# Side-chain swaps in a minibinder against an AbiEii/AbiGii toxin family protein

The target is a nucleotidyl transferase of the AbiEii/AbiGii toxin family, from the Terrabacteria group.

Target sequence: MTIIEQMINKYNPITLEDKKHAIKEVLQEVVLAGLSKTDFFNHAAFYGGTALRIFYGMDRFSEDLDFSLLVSDDTFDIDKYFKPISDAVNSLGLNFEVSKKDKTLNSNIDSAFIKGNTKETLITIYSSSSDSRLIIHNEKIIIKFEVDVNPPLYAQTEIKFRLLPFPYQVRVYDASSLFAGKIHAVIARSWKNHIKGRDLYDYVYYLSLDTKVNLKHLEARLKQTKTIDENIKLSKDFLINILEKRFDEIDYDIAKSDVRPFIKDQATLDLWSNNFFKSITEQIKVDLEETND

Starting binder: MSEKEKRLKKLMKELLEESEEVADILEKRPGVQKEYGKAYREFAKLLKKGLETGKYDKPLDHFDPEELRETVKGLRE

Structure prediction before any mutation:
């Protein structure tokens, strides 16, 4: 049995959807491994839901590879890394095609609160007829690869290892900075006038680990999106107040519906209510409490 | 030597042993598996150097060597 076959089998895929998820997750790790052989992680860090899943044990499926440059650079050339990714994927006997989608936009002119500087690509992988071990018949697998080229300040990163498919190193946001990004998403992100249920799911997960919030990084994120005024010094009490206000706005039936396709244990959602989220939020911890100036 | 240093040293020795075994198996195989074997060989060299110098710059505490042991078992099937 090959290492890749063993990686897929670790997911114990039962349904067709389970198999699609397993193959996609294995391919995410292959892409990370390919990037690790380049200078990519000298300039960028892995973050977001897939980083939480791969490096911190989160148990929901996560689709995207999200990266942030360490320093703002609107000249960053993502195309430089397509060949290393292609080489890593094609070494498995798969065909690789890149569909480039540039989301470095001033598209937020209609939204005064958000300025997006994300470069995005779609990695499309097709089966060859000669290698059916990794392949769902007549399907393509799409991996979204995003790089934030104008990151908020004060993220902390660390180097982490993976052992499969081979030993490789990844620069990753630390847990406190990952949590800050997720809290920002809970507060500020709207999808069709609703919160993404996955953001709430991950929020609960971070609290279950007793994760401290990188408050400086969160403050920088909230100011960058104009979610709080530039004059505000973010404190734990202020954070709790804005989170509780946000929880009052959530339609929990819609939030549950959004997350259901990504989790196996549906019973965990039975707890979701305004009172639940307010209760667990009172236990939030921050990594440094800043004194008043 | 602190208990944390003793734990890290033990972990590195276990990872070294399993990584060399993975490399021994995979380097005899064709294609991508041989290339994975070479990567495990290089990792084993880094672990060996770290053990010899007392210097390894990675927190390895989150690894479970049992994952590699299971991988070796699967490769032998």
């Amino acid at each position: 049995m090959t290492i890749i076959e063993q990686m897929i089998n670790k997911y114990n895929p039962i349904t067709l959807e389970d198999k699609k998820h397993a193959i996609k997750e294995v391919l995410q790790e292959v892409v990370l491994a390919g990037l690790s052989k380049t200078d990519f992680f000298n300039h960028a860090a892995f973050y977001g839901g897939t980083a939480l899943r791969i490096f911190y044990g989160m148990d929901r499926f996560s689709e995207d590879l999200d990266f942030s440059l360490l320093v703002s650079d609107d000249t960053f050339d993502i195309d430089k890394y397509f060949k290393p990714i292609s080489d890593a994927v094609n070494s498995l006997g798969l065909n690789f095609e890149v569909s480039k989608k540039d989301k470095t936009l001033n598209s937020n002119i209609d939204s005064a609160f958000i300025k997006g500087n994300t470069k995005e690509t779609l990695i499309t992988i097709y089966s060859s007829s000669s290698d059916s071990r990794l392949i769902i018949h007549n399907e393509k697998i799409i991996i979204k690869f995003e790089v934030d080229v104008n990151p908020p300040l004060y993220a902390q990163t660390e180097i982490k290892f993976r052992l499969l498919p081979f030993p490789y190193q990844v620069r990753v946001y630390d847990a406190s900075s990952l949590f800050a990004g997720k809290i920002h998403a809970v507060i500020a992100r709207s999808w069709k006038n609703h919160i993404k249920g996955r953001d709430l799911y991950d929020y609960v997960y971070y609290l279950s680990l007793d994760t401290k919030v990188n408050l400086k990084h969160l403050e920088a994120r909230l100011k960058q999106t104009k979610t709080i005024d530039e004059n505000i010094k973010l404190s734990k009490d202020f954070l709790i107040n804005i989170l509780e206000k946000r929880f009052d706005e959530i339609d929990y039936d819609i939030a549950k519906s959004d997350v259901r396709p990504f989790i196996k244990d549906q019973a965990t959602l039975d707890l979701w209510s305004n009172n639940f989220f307010k209760s667990i939020t009172e236990q939030i911890k921050v990594d440094l409490e800043e004194t008043n100036d | 030597m602190s208990e944390k240093e003793k734990r890290l040293k033990k972990l590195m020795k276990e990872l070294l042993e399993e990584s060399e075994e993975v490399a021994d198996i995979l380097e005899k195989r064709p294609g991508v598996q041989k290339e994975y074997g070479k990567a495990y060989r290089e990792f084993a060299k880094l672990l060996k150097k770290g053990l010899e110098t007392g210097k390894y710059d990675k927190p390895l505490d989150h690894f479970d060597p049992e994952e590699l042991r299971e991988t070796v078992k699967g490769l032998r099937e």

All structures and binding changes here are computed predictions, not measurements.

## F43M/L68V

Q: The starting binder is our first working design. Its F43 rests on target F161, L163 and P167, and its L68 on L163. Which way would binding move with F43M/L68V?

A: Sharply downward, the prediction says, so both swaps are dropped. No reliable bound arrangement emerges. Losing an aromatic ring and shortening a leucine may leave L163 poorly covered, but neither swap can be blamed alone.

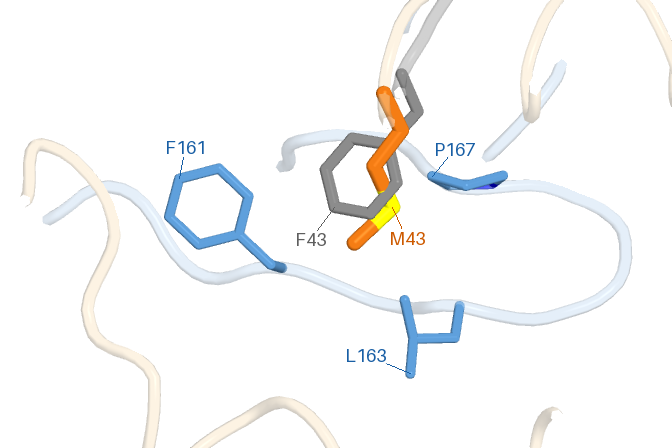
F43M, with the old side chain in gray, the new in orange, and target F161, L163 and P167 in blue. Each close-up shows one of several predicted models, with close polar atoms joined by dashes; some don't hold up in repeat predictions, and the text doesn't count them.

## P59S

Q: P59, in a binder loop, only grazes target I159. Does P59S improve the binder?

A: It is predicted to, and the swap is kept. S59 settles against I159, while binder H62 reaches target K160 and binder R29 hydrogen-bonds to the target's M1 backbone. Binder K58 and T71 lose contact with target F161 and I3, respectively. Removing proline's rigid ring may let the loop fit the target strand better.

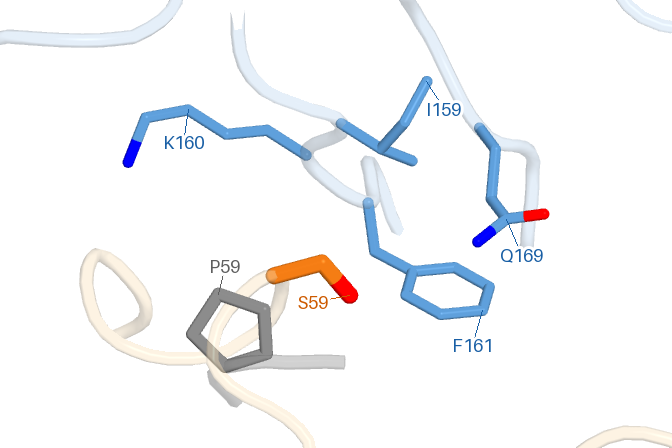
P59S beside target I159, K160, F161 and Q169.

## Q33E/A39H

Q: In binder helix 2, Q33 touches target T2 and A39 touches target F166. Which binds more tightly, Q33E/A39H or the working design?

A: The variant is predicted to, and both swaps carry forward. E33 keeps T2 and hydrogen-bonds to the target's I3 backbone, while H39 spans target K37 and F166. A carboxylate suits a backbone NH, and histidine reaches farther than alanine, so either could contribute.

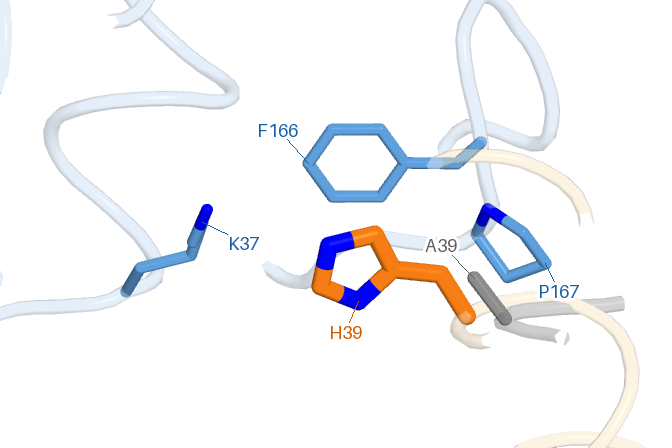
A39H beside target K37, F166 and P167.

## L46M

Q: L46, in binder helix 2, has no lasting contact with the target. Can L46M be regarded as beneficial?

A: No, predicted binding is about the same, and leucine stays. M46 reaches target F161, but this probably peripheral contact seems to add little.

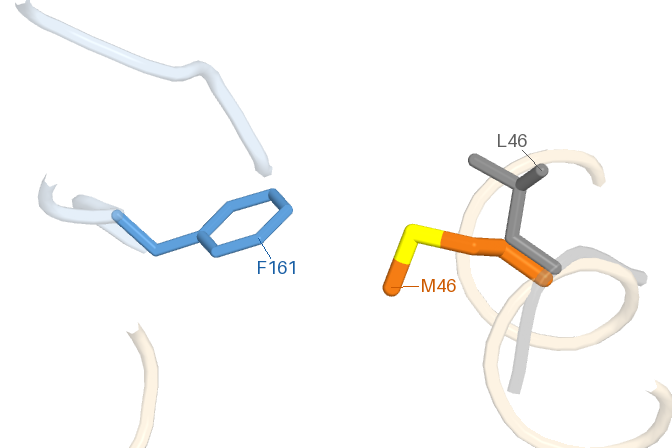
L46M beside target F161.

## Y36F

Q: Y36, in binder helix 2, lies against target I3, I4, P165 and F166. If the working design acquires Y36F, where does binding go?

A: Probably nowhere: the prediction is flat, and tyrosine stays. Phenylalanine touches the same nonpolar residues, suggesting that the hydroxyl is dispensable.

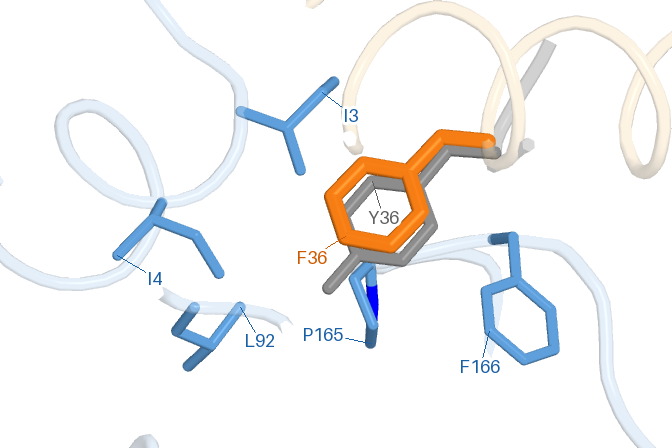
Y36F among target I3, I4, L92, P165 and F166.

## S59M

Q: Binder S59 now contacts target I159 and F161. Is the binder improved by S59M?

A: Apparently not; computed binding hardly changes, and serine remains. Methionine keeps both partners, but binder L60 and H62 lose contacts along target K160 and F161, including a backbone hydrogen bond. Since serine and methionine fare alike, the earlier gain may have come from removing proline.

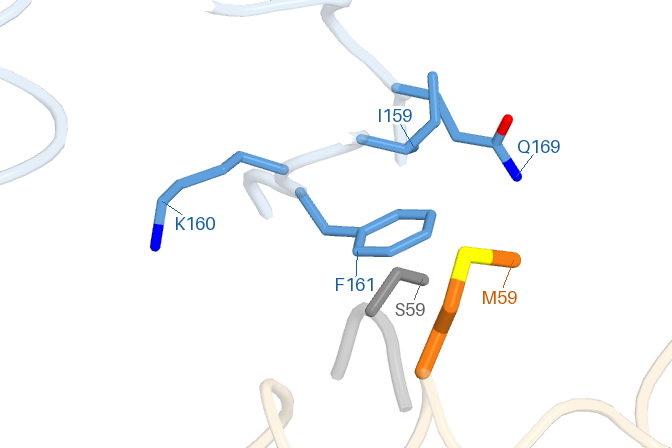
S59M beside target I159, K160, F161 and Q169.

## F43I/L75Y

Q: Binder F43 covers target F161, L163 and P167, while L75, in binder helix 3, meets target I3. Does F43I/L75Y or the working design bind more tightly?

A: The working design, by a wide predicted margin, so it stands. The variant finds no dependable placement on the target. Branched isoleucine may be a poor substitute for the flat ring, though this pair cannot separate the two effects.

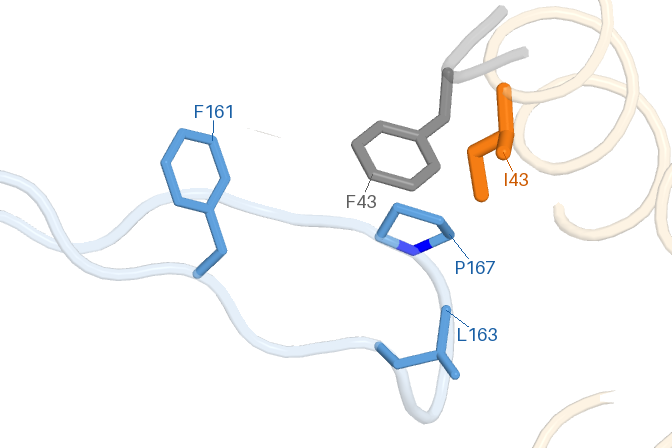
F43I beside target F161, L163 and P167.

## L75Y

Q: Is L75Y beneficial by itself, changing only the binder leucine that meets target I3?

A: No, it is predicted to be strongly detrimental and is discarded. Tyrosine still touches I3, but binder H39, H62 and F63 lose contacts with target K37, F161 and R162, respectively. The larger ring may shift this binder's seating. It could also account for the previous design's result without F43I.

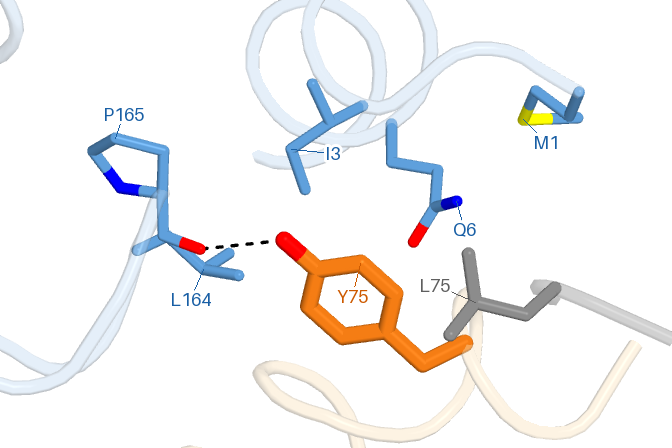
L75Y among target M1, I3, Q6, L164 and P165.

## E33R

Q: Binder E33 touches target T2 and hydrogen-bonds to the I3 backbone. Which direction would binding take with E33R?

A: Downward, by prediction, so glutamate stays. Arginine only brushes T2 and loses the hydrogen bond. Binder Y40 replaces Y36 against target I3, while binder R29 loses its bond to target M1 and binder S59 leaves target I159. A long, positive side chain may fit poorly beside the target's amino terminus.

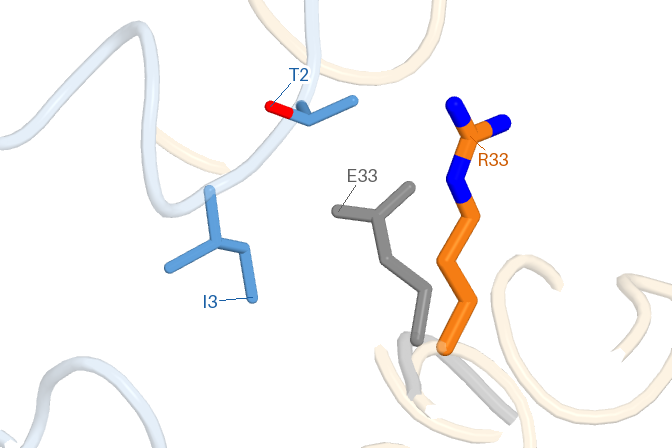
E33R beside target T2 and I3.

## Y40T

Q: Y40, in binder helix 2, hydrogen-bonds to the target's L163 backbone and leans on F166 and P167. Does Y40T make a better binder?

A: It appears not; predicted binding holds level, and tyrosine is retained. Threonine keeps only the P167 contact. The contacts do not explain why losing so much costs so little.

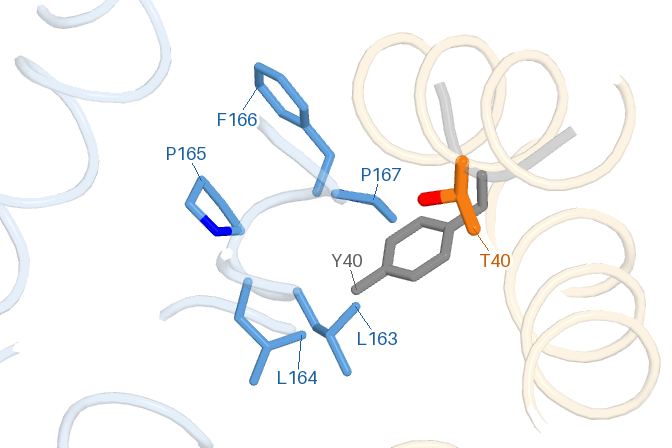
Y40T beside target L163, L164, P165, F166 and P167.

## F63L

Q: F63, in the binder loop, sits against target F161, R162 and L163. Between F63L and the working design, which holds the target more tightly?

A: F63L is predicted to, and it becomes the working design. Leucine keeps F161 and L163 but gives up R162. Binder Y40 now touches target P165 and hydrogen-bonds to its backbone, and binder E67 reaches target L164. A smaller nonpolar side chain may let the neighboring helices settle closer.

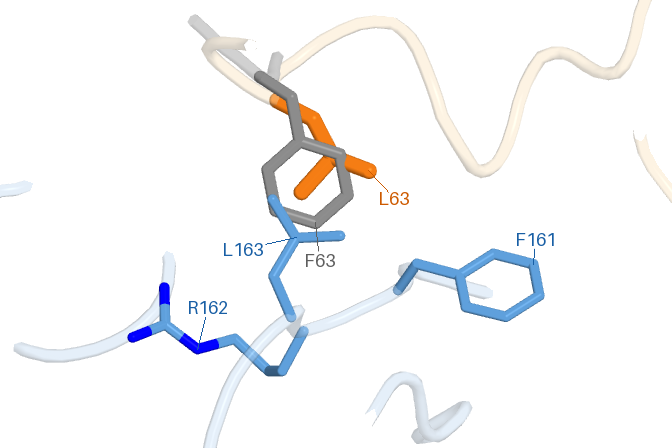
F63L beside target F161, R162 and L163.

## H39I/L75Y

Q: Binder H39 contacts target K37 and F166, and binder L75 contacts target I3. Does H39I/L75Y benefit engagement?

A: No, the pair is computed to be inconsequential and is not adopted. I39 keeps only F166, and Y75 keeps I3. Other contacts form with target F55, L92 and L164, while some with M1, T2 and I3 disappear. The earlier L75Y penalty thus seems to depend on context: H39I, the inherited F63L or both may accommodate the ring.

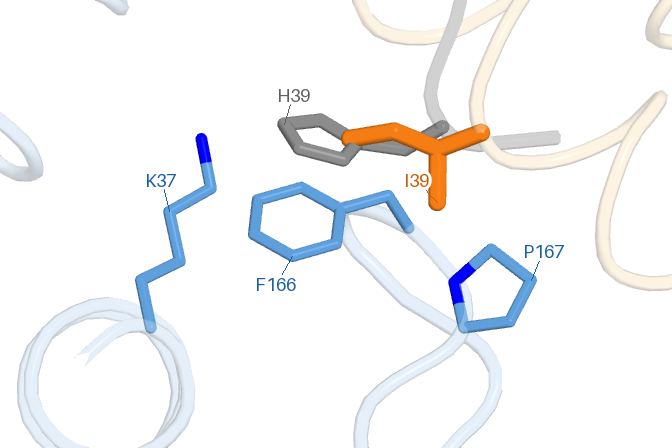
H39I beside target K37, F166 and P167.

## L46G

Q: Binder L46 now just skims target F161. Where would L46G send binding?

A: Most likely nowhere, as the prediction stays flat, and leucine remains. Glycine makes no persistent contact. Together with L46M, this suggests that the position contributes little to the interface.

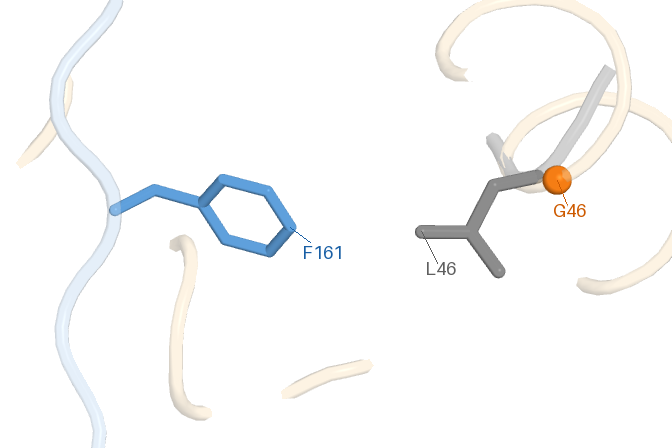
L46G beside target F161.

## L68Q

Q: L68, in binder helix 3, rests against target L163. Is L68Q an improvement?

A: It seems not; modelled binding is much the same, and the swap is left out. Glutamine still meets L163, perhaps through its methylene groups. Binder Y40 loses target P165, and binder E67 loses a salt bridge to target K10, without evident cost.

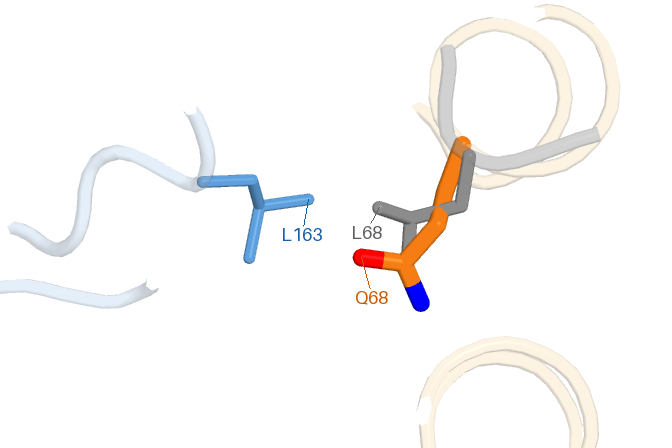
L68Q beside target L163.

## E33A

Q: Binder E33 still engages target T2 and the I3 backbone. Which is the tighter binder, E33A or the working design?

A: Neither; they are predicted to be equivalent, and glutamate stays. Alanine makes no stable contact, and binder R29 loses its bond to target M1. These hydrogen bonds therefore look dispensable, so arginine's penalty more likely reflects its bulk or charge.

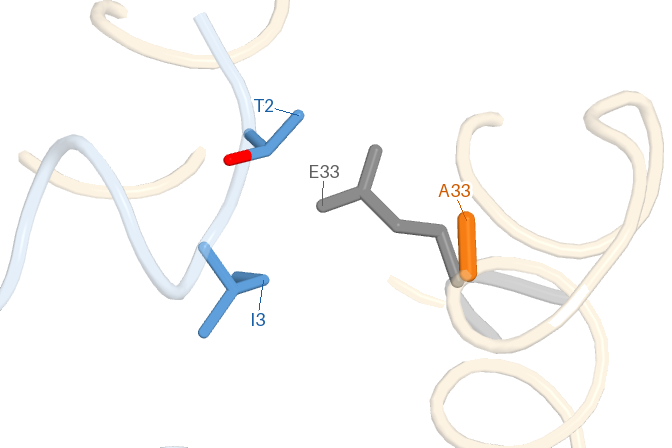
E33A beside target T2 and I3.

## E77M

Q: E77, the binder's last residue, has only glancing contact with target M1. Can E77M be called beneficial?

A: No, it makes little predicted difference and is not kept. Methionine's contact with M1 is just as faint, perhaps because the chain end is mobile.

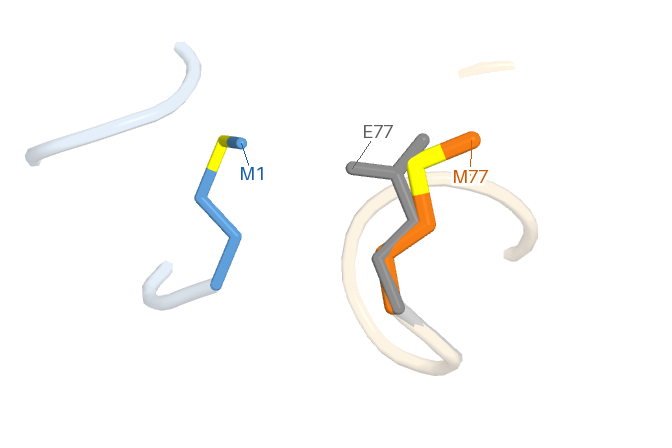
E77M beside target M1.

## L68F

Q: Binder L68 touches target L163. If the working design takes on L68F, how does binding move?

A: It is expected to stay level, so leucine remains. Phenylalanine reaches both L163 and L164, which binder E67 releases. Binder T71 gains target K10 and L164, and binder G74 takes over its backbone hydrogen bond to target Q6. Helix 3 seems to trade contacts without a net gain.

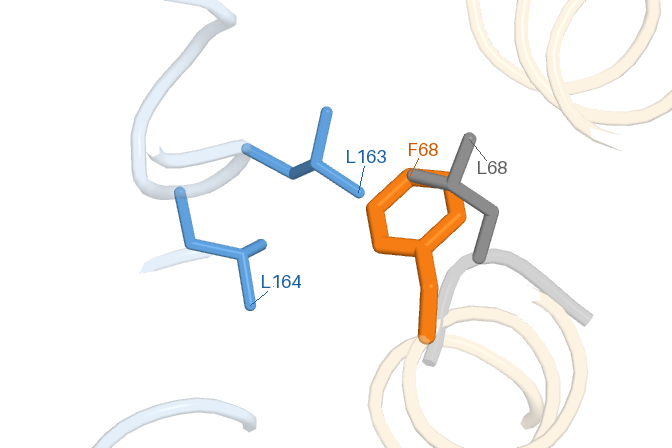
L68F beside target L163 and L164.

## The final design and what the target wants

The best design overall carries Q33E/A39H/P59S/F63L. It is predicted to bind far better than the start, with a confidently modelled interface.

Final binder: MSEKEKRLKKLMKELLEESEEVADILEKRPGVEKEYGKHYREFAKLLKKGLETGKYDKSLDHLDPEELRETVKGLRE

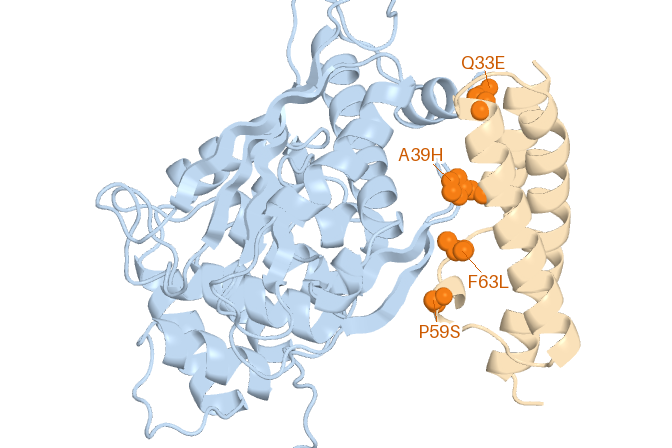
The final complex, with the target in pale blue, the binder in pale orange and the side chains that differ from the start as orange spheres.

The predictions favor nonpolar cover over the target's strand and loop from I159 to P167. Binder F43 lies across F161, L163 and P167 and is prudent to keep, although it is only ever replaced alongside another swap. At binder position 36, either tyrosine or phenylalanine suits target I3, P165 and F166.

In the binder loop, they favor leucine over phenylalanine at 63, and serine or methionine over proline at 59. In the final model, the S59 backbone hydrogen-bonds to that of target F161, and proline lacks the NH that such pairing often uses. Binder E33 and H39 are favored as a pair, though alanine serves about as well at 33.

Binder positions 40, 46, 68 and 77 tolerate the single swaps tried, so extra contacts alone do not promise tighter predicted binding. The predictions argue against arginine at 33, against F43M/L68V and F43I/L75Y, and against tyrosine at 75, which is very costly in one setting and merely tolerated in another.